The starting design was an antibody Fv modelled against a Helicobacter acetyltransferase. Its heavy chain (HC) covered a largely aromatic surface, while its light chain (LC) reached a neighbouring group of asparagines. All structures and binding outcomes here were computed, not measured.

Target: YKCASYISSKAFVWRNVKIGENCFILEDNTLQPFVEIGNNVTLWSGNHLGHRSIVRDNCFITSHCVISGFCEIGENTFIGVNSCVADNVKIARDNFIALGSVINKNTQENTIYRGNPAEAAKISAKKFCKVGG

Starting design: VH: EVQLQESGPSLVKPSQTLSLTCSVTGDVELVPIWSWIRKFPGNKLEYMGYIFVDGGTAYHPSLKSRISITRDTSKNQYYLQLNSVTTEDTATYYCASYMQGVWGAGTTVTVSS VL: DIVLTQSPATLSVTPGDSVSLSCRASQSISNALHWYQQKSHESPRLLIKYASTRMSGIPSRFSGSGSGTDFTLSINSVETEDFGMYFCQQSAGLLPTFGGGTKLEIK

Computed backbone of the complex, before any changes:
């Protein structure tokens, strides 16, 4: 009961990479040597998966995420746009990683991780950078 | 906590464009992928498509020629546009979070002359 | 296109009965199959993710099983609040699809 995975011709996948069934790996993904991808994994555009990292079943990794080397991404985990995961970090199962997160420590399962949304500063960009005034 | 609410016309004439808005309130960071789903008379569900925060979309193949899902992140609003509607587009339209179990209450749209 | 076929279309039961609802996929989807309940005048409610993982707040009488192409939602000892529509949904394709639904109704 195997189903083929889709791998974009514009993705770079090392020959030593293992990919399970029902995966969607879109353009501009880089999968470094010895990366392992489980079943039902979606990698949207432009991610980097560092060497020897493992993405478990049913993960959805959006765009422009960087997973450093020797990481594990636990099953059923969502990783939001432009997030990054430090070297040797284990992301536990059932995590929701909000966009733009920096994960530098192992996570707990079934947990939401997020940073603060950007907020306007009181000083203007022109005043801070001494432009025109 | 996140709440979703659909708004838009309840009646649209054939050949016109159906336009619906989904507004999110509460912790909007928890809804990164935005879906439109409809329920036809006779209790059939159709997953129309989704959009996520960077603008990537996926659409139902039968709708690709007439559907557009867009967003305005400054207003926390997501939009469905369905062109050239027919009476077969009469349905209850839902916005929902992708695989997170959060749904709006739905809005019923009738397409008739 | 991944087509999901639900059977039976209608299931008439007495409260207290145990029932099984079937969903069959047109191709293998591993465990990427989810179950929804929809009662009259309500939005769909996610019951089971990934074939067998019950969502928080869902009573233990609901359980899911299956892998590949054949999936089952089981309800042990149906309660009156359980009557309504049940849909399966797949997430193996880039776009999810729903099955045609099973109506669970009182006999």
């Amino acid at each position: 009961y195997k189903c083929a995975s889709y791998i974009s011709s514009k993705a770079f996948v090392w020959r030593n990479v293992k990919i399970g069934e029902n995966c969607f790996i879109l353009e501009d993904n880089t999968l470094q040597p010895f990366v392992e991808i489980g079943n039902n994994v979606t990698l949207w555009s432009g991610n980097h998966l560092g060497h020897r990292s493992i993405v478990r079943d049913n993960c959805f990794i959006t765009s422009h995420c960087v997973i450093s080397g020797f990481c594990e991404i636990g099953e059923n985990t969502f990783i939001g746009v432009n997030s990054c995961v430090a070297d040797n970090v284990k992301i536990a199962r059932d995590n929701f990683i909000a966009l733009g997160s920096v994960i530098n420590k192992n996570t707990q399962e079934n947990t939401i991780y997020r940073g603060n949304p950007a907020e306007a500063a009181k000083i203007s960009a022109k005043k801070f950078c001494k432009v025109g005034g | 906590e996140v709440q979703l609410q659909e708004s838009g016309p309840s009646l649209v004439k054939p050949s016109q464009t159906l336009s619906l808005t989904c507004s999110v309130t509460g912790d909007v960071e928890l809804v990164p992928i935005w879906s439109w789903i409809r329920k036809f008379p006779g209790n059939k569900l159709e997953y129309m498509g989704y959009i996520f925060v960077d603008g990537g979309t996926a659409y139902h193949p039968s709708l690709k020629s007439r559907i557009s899902i867009t967003r305005d992140t400054s207003k926390n609003q997501y939009y469905l546009q369905l062109n050239s509607v027919t009476t077969e587009d009469t349905a209850t339209y839902y916005c929902a979070s992708y695989m997170q179990g959060v749904w709006g209450a739905g809005t019923t749209v009738t397409v008739s002359s | 296109d991944i087509v999901l076929t639900q059977s039976p279309a209608t299931l008439s039961v007495t409260p207290g009965d145990s029932v099984s609802l079937s969903c069959r996929a047109s191709q293998s989807i591993s465990n990427a199959l989810h179950w929804y309940q929809q009662k009259s005048h309500e939005s769909p409610r996610l019951l089971i993710k990934y074939a067998s993982t019950r969502m928080s707040g869902i009573p233990s009488r609901f359980s899911g099983s299956g892998s590949g192409t054949d999936f089952t939602l089981s309800i042990n000892s149906v309660e009156t609040e359980d009557f309504g529509m049940y849909f399966c949904q797949q997430s193996a394709g880039l776009l999810p699809t729903f099955g045609g639904g099973t109506k669970l109704e009182i006999k």

Binder residues are prefixed HC or LC and numbered sequentially along each chain; unprefixed residues belong to the target. HC CDR1 lay against F60, F78, F96 and I112, with a salt bridge from HC D27 to R114. HC CDR2 met W44, S63 and V81. The LC touched F24, W44, N22, N40, N58 and N76.

Combining HC L30H with LC G93Q sharply reduced predicted binding. HC L30 had rested on F96 and I112, and LC G93 had grazed F24. A polar histidine may suit that hydrophobic patch poorly, but the variant could not be placed reliably, so the cause remained uncertain. The starting design was kept.

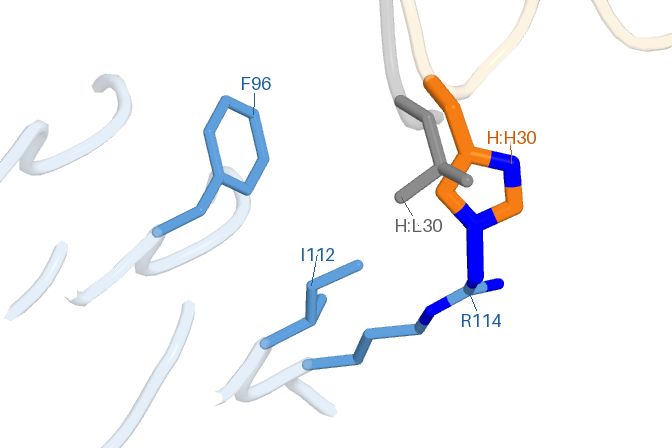
HC L30H beside F96, I112 and R114, with the old side chain gray, the new one orange and target residues blue. Throughout, dashed lines are the polar contacts of just the one model drawn; the discussion ignores those that don't recur across predictions.

With LC G93W and LC L94V, predicted affinity increased. The tryptophan spread across Y6, N22 and F24, where glycine had offered almost nothing, while the smaller valine preserved leucine's contacts with F24 and W44. Added aromatic surface plausibly helped, although neither mutation was tested alone. This became the working design.

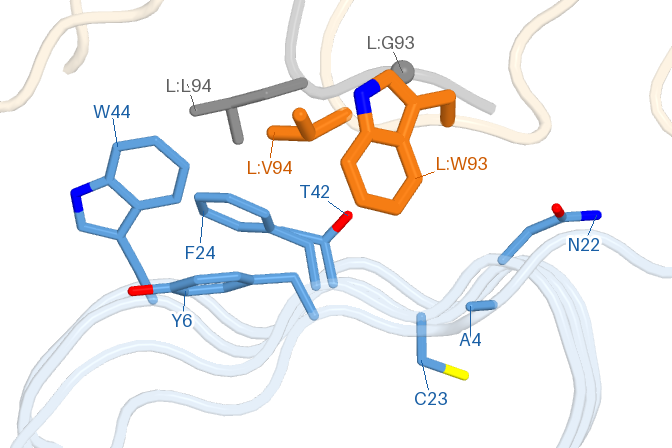
LC G93W and LC L94V near Y6, N22, F24 and W44.

HC Y50F together with HC M99F was predicted to strengthen binding. Without its hydroxyl, the ring at HC 50 shifted from F60 to W44. In CDR3, HC F99 reached F60 and F78, whereas methionine had made no lasting contact. Both placed nonpolar rings against aromatic neighbours, a likely source of the gain, and both were carried forward.

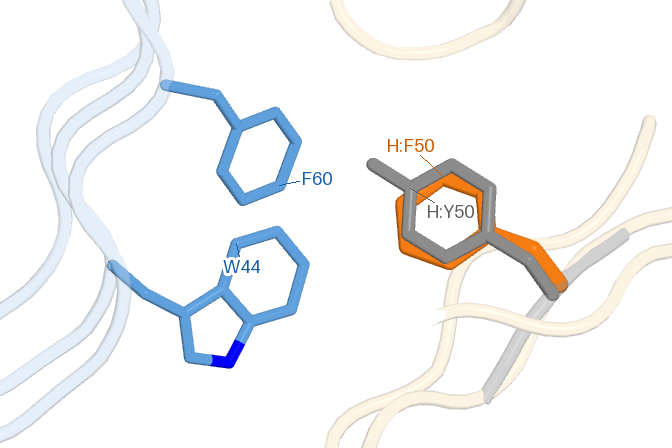
HC Y50F with W44 and F60.

After LC W93Y, computed binding went down. Tyrosine still met F24 but lost N22, suggesting that tryptophan's larger ring system was needed to span the two. The tryptophan stayed.

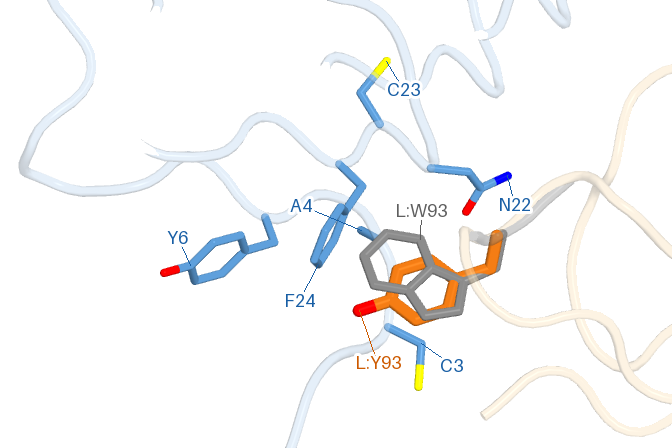
LC W93Y near Y6, N22 and F24.

The pair LC Y50R and LC V94Y was predicted to impair binding severely. Arginine retained the contacts with N58 and N76, adding a hydrogen bond to N76 and a salt bridge to D94. LC Y94, like valine, touched F24. Elsewhere, HC D27 lost its salt bridge to R114 and HC I33 left F78, so local gains may have come at the expense of the overall fit. Neither mutation was kept.

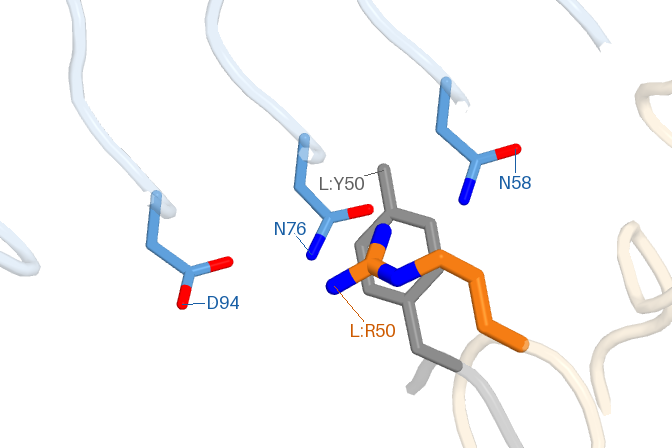
LC Y50R among N58, N76 and D94.

HC F52L improved predicted binding. This CDR2 leucine kept phenylalanine's contacts with W44 and T62 and also reached F60. A branched side chain perhaps fitted between the target's rings more easily than another flat ring. It joined the working design.

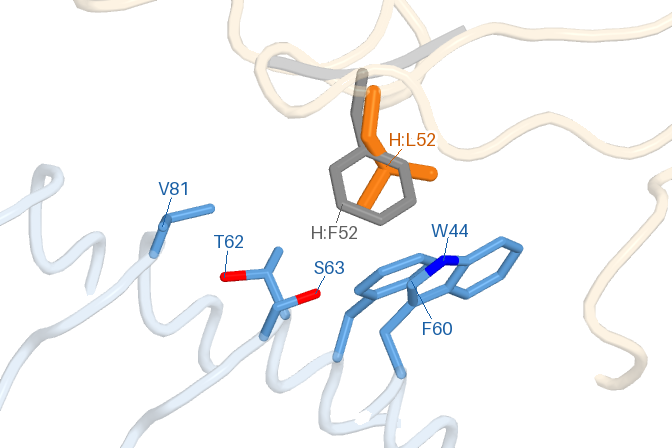
HC F52L beside W44, F60 and T62.

When HC V31I and HC P32D were introduced in CDR1, predicted binding was essentially unchanged. Isoleucine reached L99, where valine had lacked a steady partner; aspartate kept proline's contact with F96 but not F78. HC E29 also gave up L99 and its R114 salt bridge for P117. Gains and losses may have cancelled, and the pair was set aside.

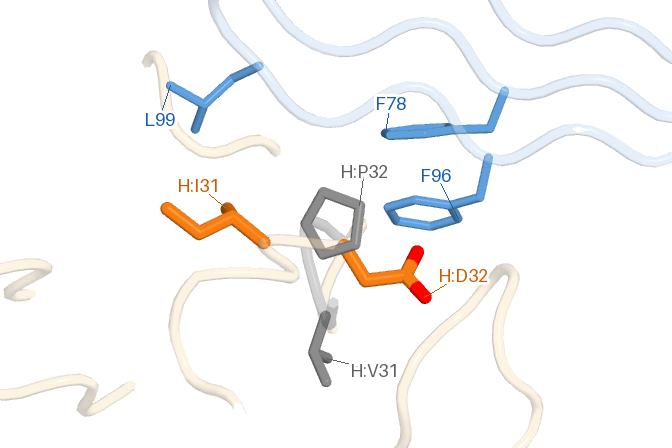
HC V31I and HC P32D near F78, F96 and L99.

HC V31I alone left predicted affinity about level. Neither side chain held a steady target contact, which suggested that reaching L99 had depended on the neighbouring mutation. The working design remained as it was.

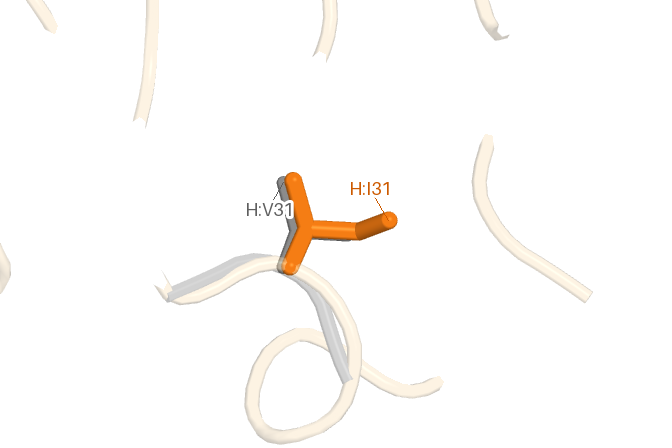
HC V31I, with no target residue close enough to show.

For HC F50M plus LC V94I, computed binding went down steeply. Methionine lost the ring's contact with W44, while isoleucine extended from F24 to T42, W44 and F60. Lost aromatic packing or crowding by the larger LC residue could have been responsible; touching more residues was no guarantee of a better fit. Both were dropped.

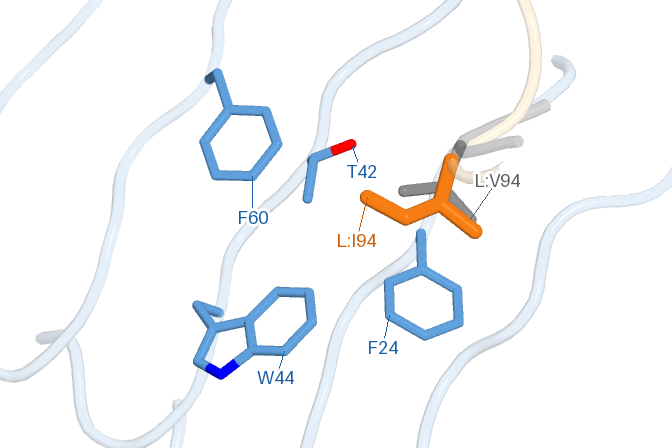
LC V94I with F24, T42, W44 and F60.

HC E29D with HC P32K greatly decreased predicted affinity. Glutamate had lain against A98 and L99 and paired with R114, but the shorter aspartate only brushed P117. Lysine retained proline's contacts with F78 and F96 and added L99, though it brought a charge to a hydrophobic patch. Either change could have been costly, and the variant was discarded.

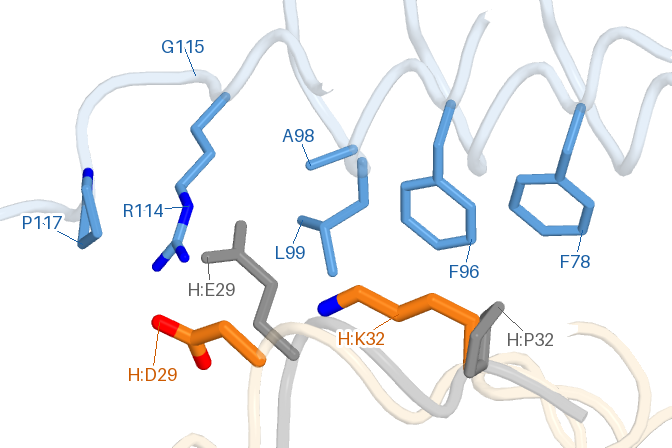
HC E29D and HC P32K near F78, F96, L99, R114 and P117.

A variant carrying HC E29M, HC L30I, HC I33V and HC G56A was predicted to weaken binding. Methionine could not form the R114 salt bridge and scarcely reached L99, while the shortened HC V33 held F78 but lost F60. HC I30 added R114 and HC A56 settled against W44, apparently without compensating. None was retained.

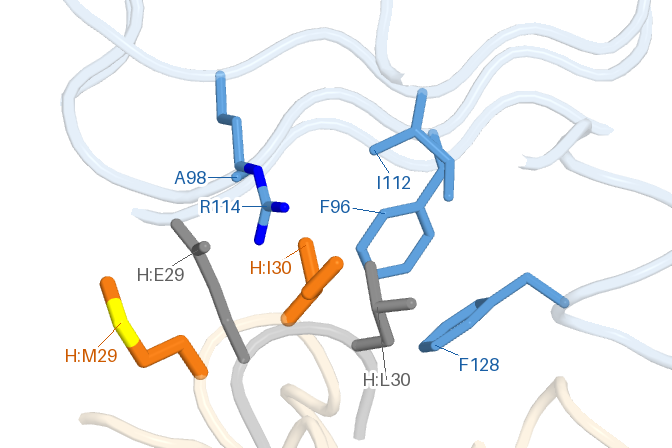
HC E29M and HC L30I near F96, A98, I112 and R114, with the old binder overlaid on the new pose.

With HC L30I and LC V94M, predicted binding was much reduced. Isoleucine met F96 and I112 as leucine had, and methionine added W44 to valine's F24 contact. Nearby, however, LC A92 traded N40 for N22, and LC W93 lost N22. The longer methionine may have displaced its loop, though the contacts did not clearly explain so large a drop. The working design stood.

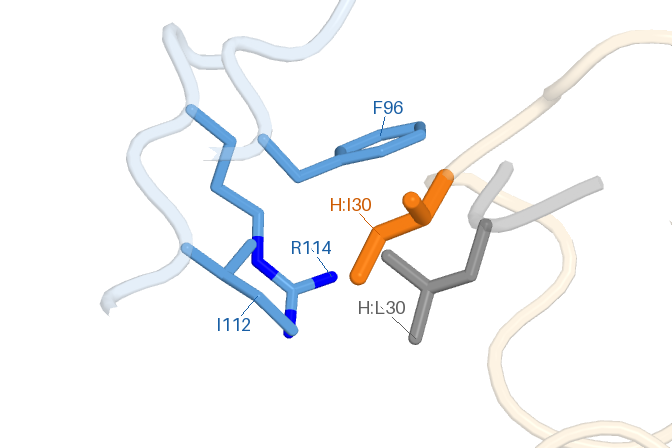
HC L30I beside F96, I112 and R114.

Together, HC V31I, HC P32D, HC G101K and LC P96S were predicted to improve binding. As before, HC I31 gained L99, HC D32 kept only F96, and HC E29 lost its salt bridge. Neither HC 101 nor LC 96 steadily touched the target before or after, yet HC F99 gained N76 and T77. Since the CDR1 pair alone had been neutral, one or both CDR3 mutations probably helped indirectly, perhaps because replacing glycine or proline alters a loop's preferred shape. All four were adopted.

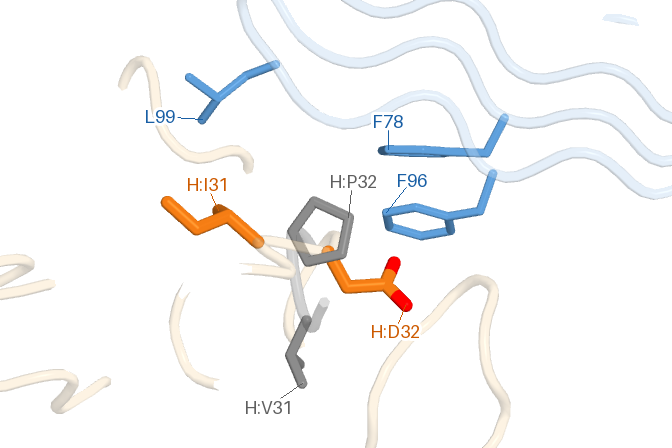
HC V31I and HC P32D alongside F78, F96 and L99.

LC A92Q brought a large decrease in predicted affinity. Glutamine added N22 to alanine's N40 contact, but LC CDR1 lost its hydrogen bonds from LC Q27 and the LC S28 backbone to N22, and from the LC I29 backbone to N40. The bulkier amide probably intruded on this polar network, so alanine was kept.

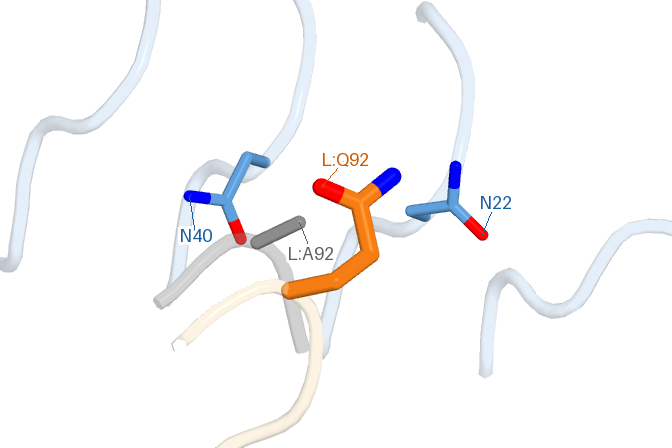
LC A92Q with N22 and N40.

The best design overall therefore carried HC V31I, HC P32D, HC Y50F, HC F52L, HC M99F, HC G101K, LC G93W, LC L94V and LC P96S. Its predicted binding was far stronger than at the start, and its interface was modelled with confidence.

Final design: VH: EVQLQESGPSLVKPSQTLSLTCSVTGDVELIDIWSWIRKFPGNKLEYMGFILVDGGTAYHPSLKSRISITRDTSKNQYYLQLNSVTTEDTATYYCASYFQKVWGAGTTVTVSS VL: DIVLTQSPATLSVTPGDSVSLSCRASQSISNALHWYQQKSHESPRLLIKYASTRMSGIPSRFSGSGSGTDFTLSINSVETEDFGMYFCQQSAWVLSTFGGGTKLEIK

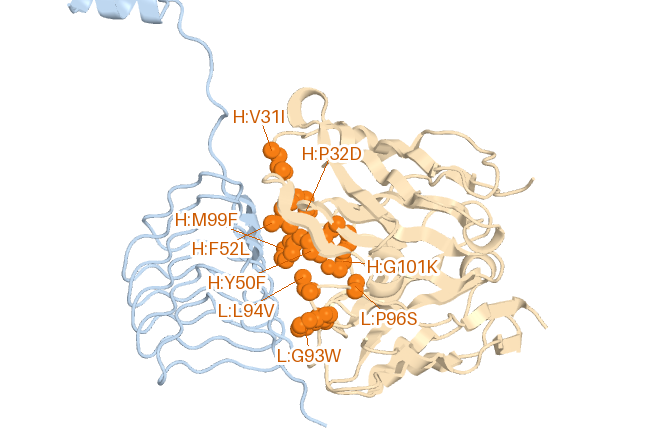
The final complex, with the target pale blue, the binder pale orange and side chains differing from the start as orange spheres.

Against this target, the predictions favored closely fitted hydrophobic side chains over the aromatic surface: phenylalanine at HC 50 against W44, leucine at HC 52 against W44 and T62, phenylalanine at HC 99 against F78 and F96, and tryptophan at LC 93 across N22 and F24. Of these, only HC 52 and LC 93 were tested singly. The favored designs also retained HC L30 and HC I33 on that surface, the HC D27 salt bridge to R114, and a small LC A92 that left room for hydrogen bonds to the asparagines.

The predictions disfavored glutamine at LC 92 and tyrosine at LC 93. They also went against side chains larger than valine at LC 94, arginine at LC 50, methionine at HC 50, and replacements of HC E29 or HC L30, although these were seen only alongside other mutations. An extra contact was generally a poor bargain when it disturbed those already in place.